# Mutating a minibinder against a Ruminococcus callidus hint domain protein

Target, a Hedgehog/intein hint domain protein from Ruminococcus callidus, or possibly one domain of it: MATIALYKDKLNGVGGLIDNIIKSSNNLDTQLGTLKSTLQGVSNSTYNLQDTVNSISSSSKTEKEKVNDLKKLNKQVTEFITTTVKRDNSARDEINKSKKDFYAKVQLFKAGLRKKCHRKDCG

Starting minibinder, 87 residues: SEEDEPSETIQIYLNLLKQIKKIAKSPKVRKKIQKILNNPYDVLNEEDDDDDEDDDPFADVVKIVKKVLKPALKKQKGIKKLKRALN

A model of the two together, with the target as the first chain:
């Protein structure tokens, strides 16, 4: 009981971290849109900033992909907590299965972060 | 740690500021850029109410780059915290 409650509290903290990252990513994407427009307004034949504008567009695309990955992880964390709570009175084997499934999904998420960071426009 | 190097994504915005510094004519704008380049993390502690009547067209660009850097740095910190929590 106490050990399961502490584990749920740790994972609820992860949900908070994910929510904060999503908020920062959404704010970043909004500001990138404004930056792109501002740069296009000042760019001309003398001050050609098109390469930077292209880089910002790639960063915005990558940000949206990262937000989707974070939303998926948040759903998986929520599903794991819900399953563990529902099966608190269940046999120990059911809880261990849910734990193994969750950790496998975390490893896939970590691999996805490394893959996206290997692109030259990682952002 | 907070002392870690800025990510490749954040480097895009810092490199933009370096480009603007080379072409901006206003000493006020150039000084603001240099302050950010010296320590980008200082933008986390700054207010967003820097309202200047500078004629340099790049003053608005610097203002919005600061607004970009703030959430970019917060996200970088959050991802580091998340990675530690998942280990």
């Amino acid at each position: 009981m106490a050990t399961i409650a502490l584990y749920k509290d740790k994972l609820n903290g992860v949900g908070g971290l994910i929510d904060n990252i999503i908020k920062s990513s959404n704010n970043l994407d909004t500001q990138l849109g404004t930056l792109k427009s501002t740069l296009q307004g000042v760019s001309n034949s003398t001050y050609n900033l098109q390469d930077t504008v292209n880089s910002i567009s790639s960063s915005s695309k990558t940000e949206k992909e990262k937000v989707n990955d974070l939303k998926k992880l948040n759903k998986q964390v929520t599903e794991f907590i819900t399953t563990t709570v529902k099966r608190d009175n269940s046999a120990r084997d059911e809880i261990n299965k849910s734990k193994k499934d969750f950790y496998a999904k975390v490893q896939l998420f970590k691999a996805g972060l490394r893959k996206k960071c290997h692109r030259k426009d990682c952002g | 740690s907070e002392e870690d190097e800025p990510s490749e994504t954040i480097q895009i915005y810092l490199n933009l500021l370096k480009q603007i510094k080379k072409i901006a004519k206003s000493p006020k704008v150039r000084k603001k850029i240099q302050k950010i380049l010296n320590n980008p993390y200082d933008v986390l502690n700054e207010e967003d109410d820097d309202d200047d009547e500078d004629d340099d067209p790049f003053a608005d660009v610097v203002k919005i780059v600061k607004k970009v850097l703030k959430p970019a740095l917060k996200k970088q910190k959050g991802i580091k915290k998340l990675k530690r929590a998942l280990n």

The site is a long, mostly helical surface, with hydrophobic target residues such as I21, L28, L35 and L39 bordered by polar and charged ones. The binder meets it mainly through helices 1 and 4. All structures and changes in binding here are computed, not measured.

Each mutant is made from the working design, initially the starting sequence, and compared with it. Only mutations that rank better are carried forward.

## L to I at position 16

Changing L to I at position 16 leaves the ranking about the same. This helix 1 residue keeps target T52 but trades L35 and L39 for I56, apparently an even exchange of hydrophobic contacts.

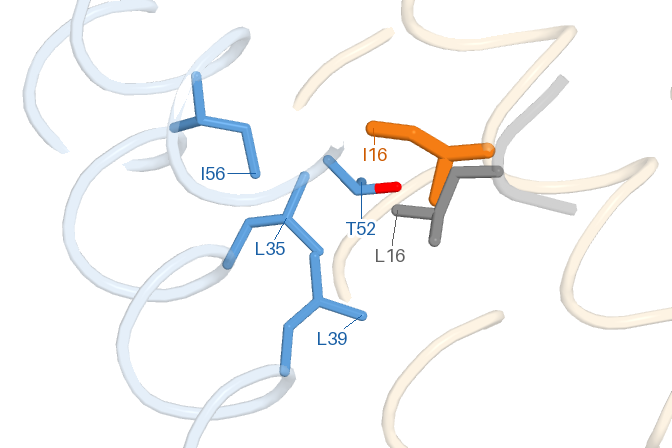
L (gray) to I (orange) at position 16 is shown with target L35, L39, T52 and I56 (blue). Only one of the repeated predictions is pictured each time, with dashes for its possible hydrogen bonds; the text follows the consensus of the predictions, so the two can differ.

## I to N at position 12

The calculation strongly disfavors I to N at position 12. Isoleucine on helix 1 rests against target S55, whereas asparagine only grazes that area. Nonpolar bulk seems useful even opposite a serine.

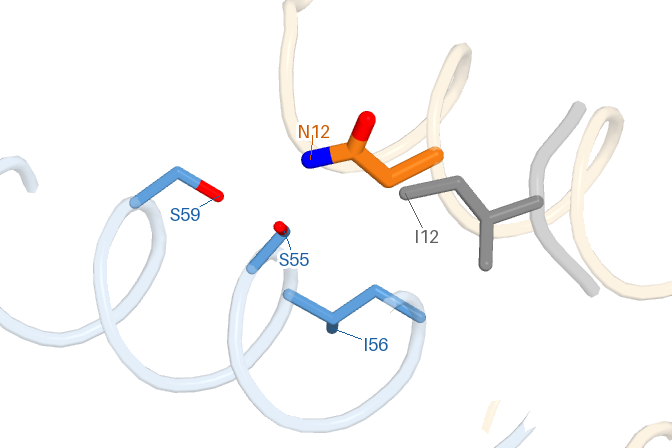
I to N at position 12 appears beside target S55, I56 and S59.

## V to I at position 68

With V to I at position 68, the mutant ranks far worse. Valine on helix 4 sits against target Q31, L32 and L35; isoleucine keeps these and adds L28. The contacts do not explain the penalty, though the extra methylene may crowd a snug site.

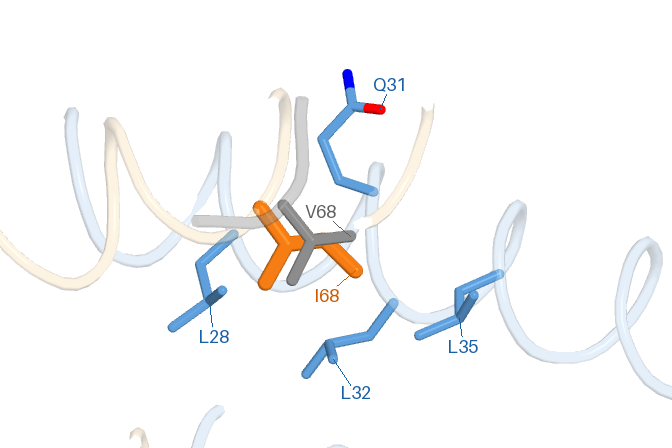
Target L28, Q31, L32 and L35 surround V to I at position 68.

## V to Y at position 68

V to Y at position 68 also ranks far worse. Valine's fit against target Q31, L32 and L35 gives way to a model with no reliable placement. Both larger residues fare badly, suggesting limited room.

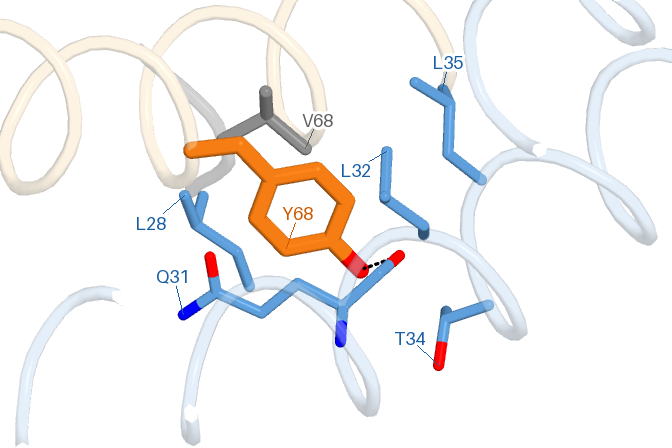
V to Y at position 68 is drawn with target L28, Q31, L32 and L35.

## A to R at position 72

A to R at position 72 is heavily disfavored. Arginine retains alanine's contact with target L28 and adds a salt bridge to E63. However, binder L16 and V65 lose target L35, and binder P71 loses target N27. Accommodating the long side chain probably disturbs the surrounding packing.

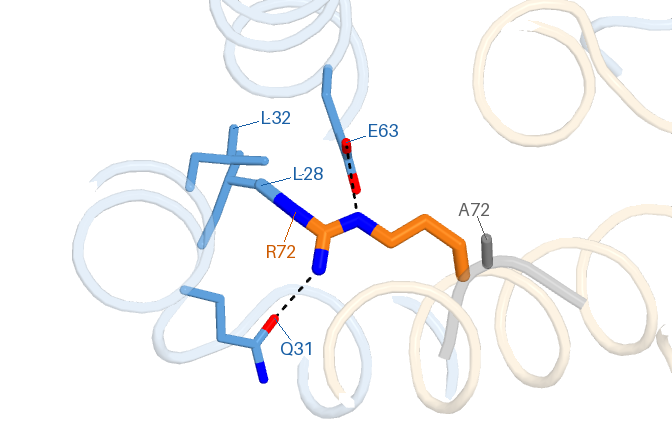
A to R at position 72 appears with target L28 and E63.

## V to I at position 61, A to F at position 72

Combining V to I at position 61 with A to F at position 72 ranks worse. On helix 4, I61 keeps target L39 and V42 but loses T38, while F72 still meets only target L28. Binder F58 also loses target V42. Either enlargement could be responsible.

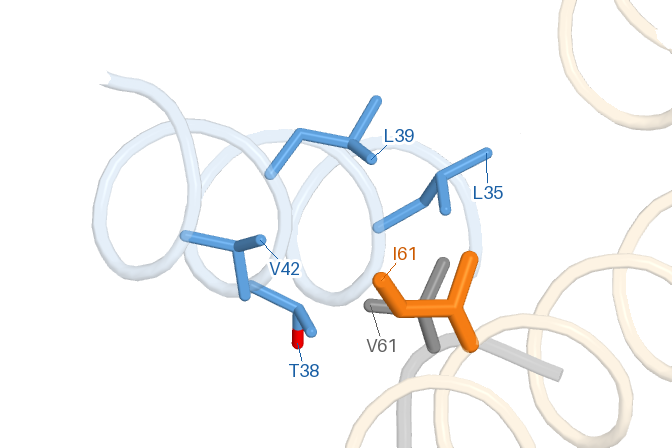
V to I at position 61 is shown against target T38, L39 and V42.

## F to M at position 58, L to Q at position 82

The mutant with F to M at position 58 and L to Q at position 82 ranks far worse. Beforehand, F58 covers target V42 and Y47, and L82 covers target I18 and I21. Neither replacement can be placed confidently. Losing an aromatic ring or putting an amide against hydrocarbon could each loosen helix 4.

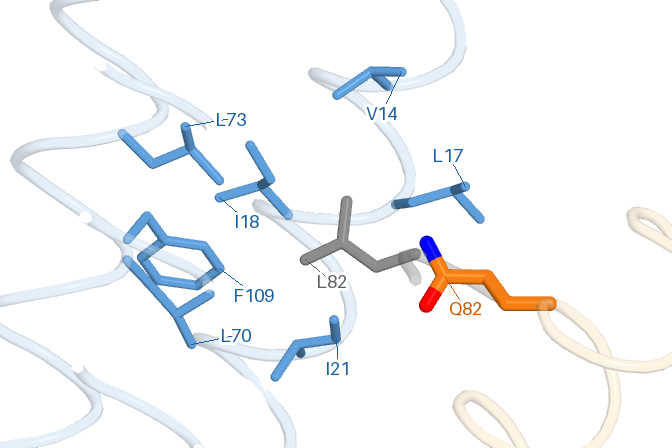
L to Q at position 82, laid onto the earlier design's pose, is shown near target I18 and I21.

## V to Q at position 61, I to T at position 64

Together, V to Q at position 61 and I to T at position 64 are strongly disfavored. Q61 loses target L39, and T64 loses target Q31 and T38. New contacts near the binder's C terminus evidently do not compensate. Added polarity on this hydrophobic face is a plausible cost, but the mutations cannot be separated.

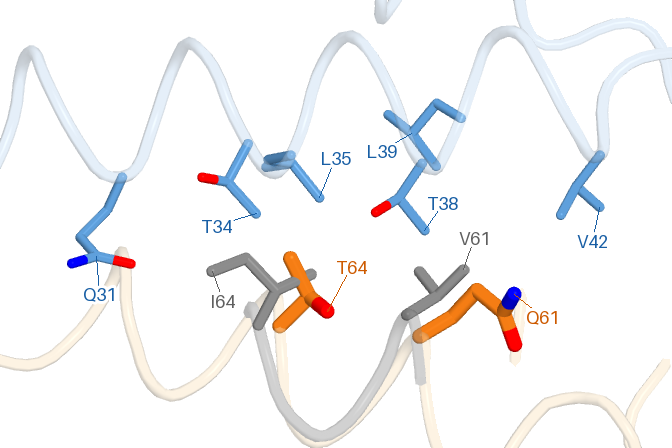
V to Q at position 61 and I to T at position 64 face target Q31, L35, T38 and L39.

## K to P at position 67, N to I at position 87

Pairing K to P at position 67 with N to I at position 87 ranks far worse. K67 originally lies against target Q31, and the terminal N87 hydrogen-bonds to target K110. The mutant's placement is uncertain. Proline may disrupt helix 4, though its effect is not isolated.

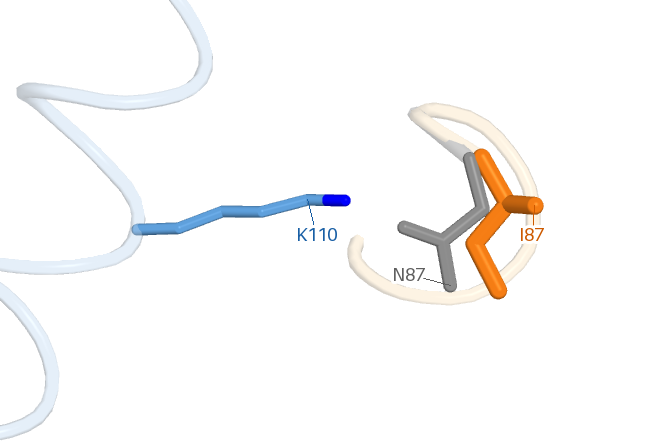
N to I at position 87 is drawn beside target K110.

## Q to R at position 19, D to E at position 50

The calculation favors Q to R at position 19 with D to E at position 50, and both enter the working design. On helix 1, arginine preserves glutamine's hydrogen bond to target T52, adding another to the N48 backbone and a salt bridge to D51. Binder loop residue 50 makes no lasting contact in either form. Arginine's reach and charge offer an explanation, but neither mutation is tested alone.

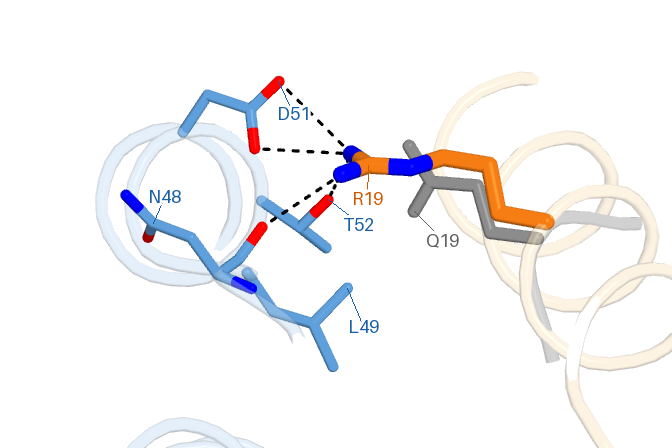
Q to R at position 19 appears with target N48, D51 and T52.

## L to R at position 86

L to R at position 86 ranks worse. At the end of helix 4, leucine nestles against target V14, V106 and K110; arginine merely brushes K10. Helix 1 contacts shift too. A positive charge probably suits this hydrophobic, lysine-bordered patch poorly.

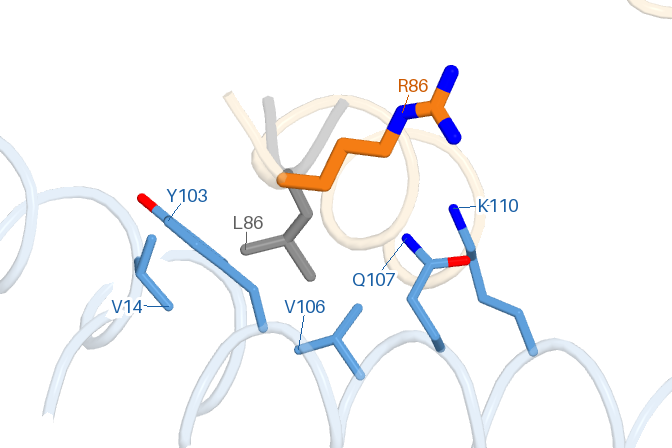
L to R at position 86 is shown near target V14, V106 and K110.

## I to M at position 23, P to E at position 57

The ranking hardly moves with I to M at position 23 and P to E at position 57. Methionine preserves helix 1's contact with target Y47. In the loop, proline's glancing contact with target V42 gives way to a glutamate hydrogen bond to Y47, while binder V61 loses target L39. These changes may offset each other.

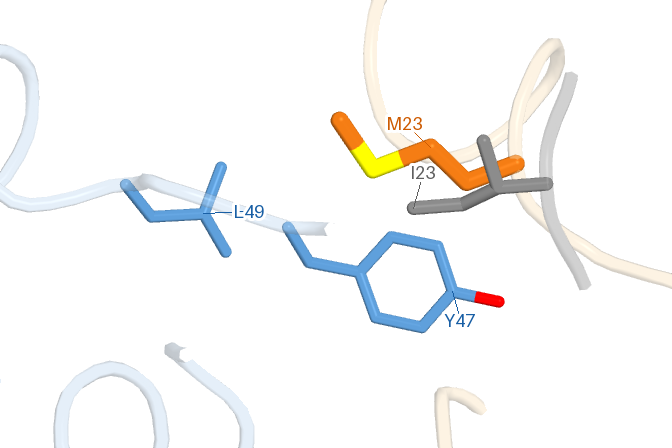
I to M at position 23 appears beside target Y47 and L49.

## I to N at position 64

I to N at position 64 is roughly neutral. Isoleucine contacts target Q31, T34, L35 and T38; asparagine keeps L35 and hydrogen-bonds to T38, perhaps repaying the lost packing. Polarity at this position is therefore not in itself enough to explain the earlier result at positions 61 and 64.

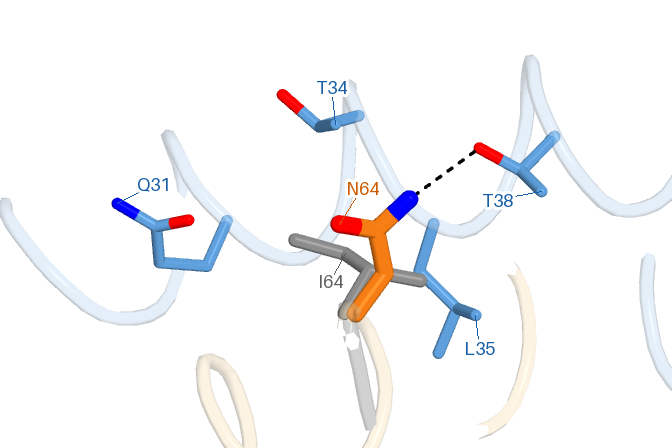
I to N at position 64 faces target Q31, T34, L35 and T38.

## V to I at position 68, with R19 and E50 present

In this background, V to I at position 68 ranks worse. Isoleucine again adds target L28 to valine's contacts, and binder K67 now loses target Q31. The repeated penalty supports a tight shape requirement.

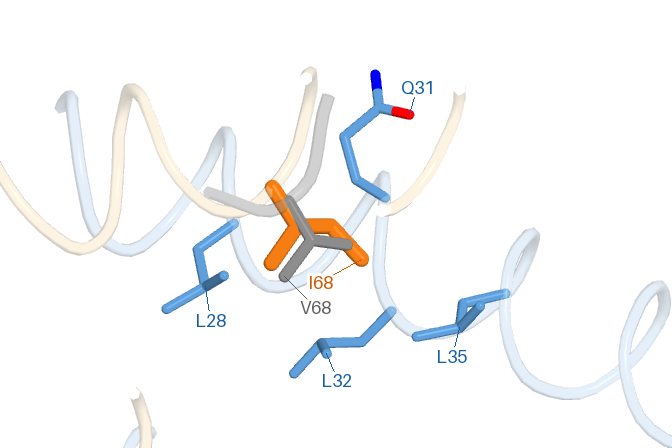
V to I at position 68 is shown among target L28, Q31, L32 and L35.

## K to E at position 75

K to E at position 75 ranks better and joins the working design. Lysine on helix 4 forms a salt bridge with target E63 but lies near the like-charged K66. Glutamate reverses this, pairing with K66 while sitting near E63. It also adds a hydrogen bond to target S25, which lysine only rests against. That bond, or better charge geometry, may tip the balance.

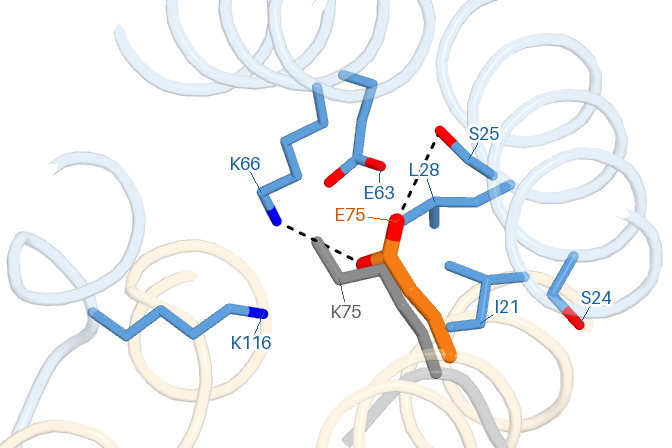
K to E at position 75 is drawn with target S25, E63 and K66.

## E to Q at position 5, Q to Y at position 11

The calculation is essentially indifferent to E to Q at position 5 with Q to Y at position 11. The original residues, in the N-terminal loop and helix 1, only skim target R119, and neither replacement holds a contact. There seems little to lose here.

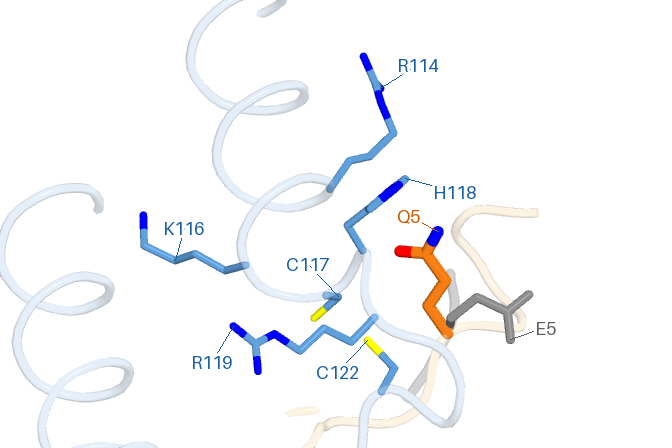
E to Q at position 5 appears with target R119 and its neighbors.

## E to D at position 3, L to A at position 86

E to D at position 3 plus L to A at position 86 is disfavored. Loop residue 3 goes from no stable contact to grazing target R114. Alanine keeps target V106 but loses V14, and binder N87 loses its backbone hydrogen bond to target K10. Lost leucine packing would fit the arginine result at position 86, though D3 may contribute.

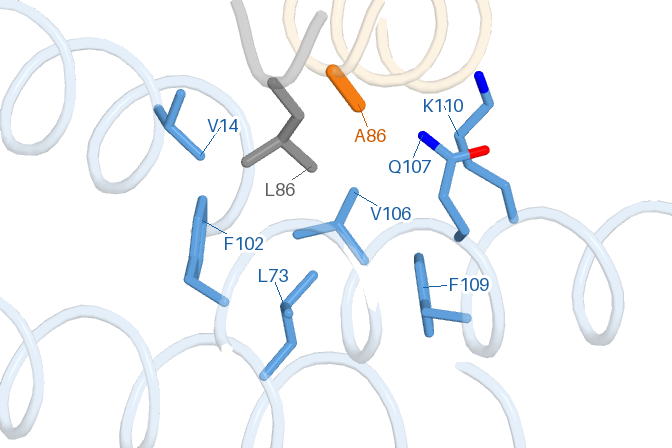
L to A at position 86 is shown with target V14, V106 and K110.

## I to M at position 23

Alone, I to M at position 23 ranks about the same and is not kept. Both side chains lie against target Y47, whose ring seems to accept either hydrophobic partner.

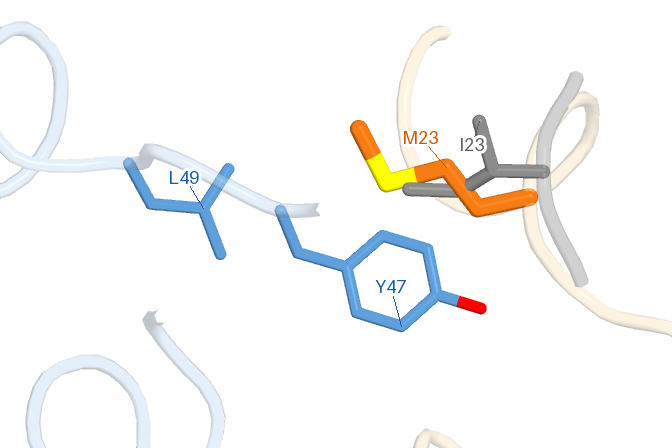
Target Y47 and L49 are drawn beside I to M at position 23.

## The final design and what the target wants

The best design carries Q to R at position 19, D to E at position 50 and K to E at position 75. It ranks far better than the start, with a confidently predicted interface.

Final sequence: SEEDEPSETIQIYLNLLKRIKKIAKSPKVRKKIQKILNNPYDVLNEEDDEDDEDDDPFADVVKIVKKVLKPALKEQKGIKKLKRALN

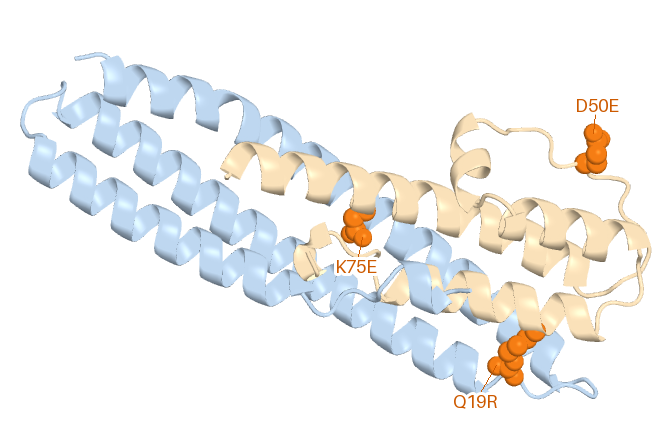
The final complex shows the target in pale blue, the binder in pale orange and the mutated side chains as orange spheres.

The predictions favor a closely fitted hydrophobic stripe along binder helix 4. F58 and V61 cover the target around L39, V42 and Y47; V65, V68 and A72 cover its L28 to L35 stretch; and L82 and L86 reach its I18, I21, V14 and V106. Among the residues tried, valine is preferred at 68, alanine at 72 and leucine at 86. On helix 1, isoleucine is preferred at 12, while 16 accepts leucine or isoleucine and 23 isoleucine or methionine.

Polar residues suit the margins when they find partners. Glutamate is favored at 75, opposite target S25 and K66. Arginine at 19, favored together with E50, meets target N48, D51 and T52, and asparagine is tolerated at 64 beside target T38.

The calculations argue against enlarging positions 68 or 72, making 12 or 86 polar and, less certainly, putting glutamine at 61 or 82 or proline at 67. An added contact or salt bridge does not by itself improve predicted binding; it appears to help only when the surrounding fit survives.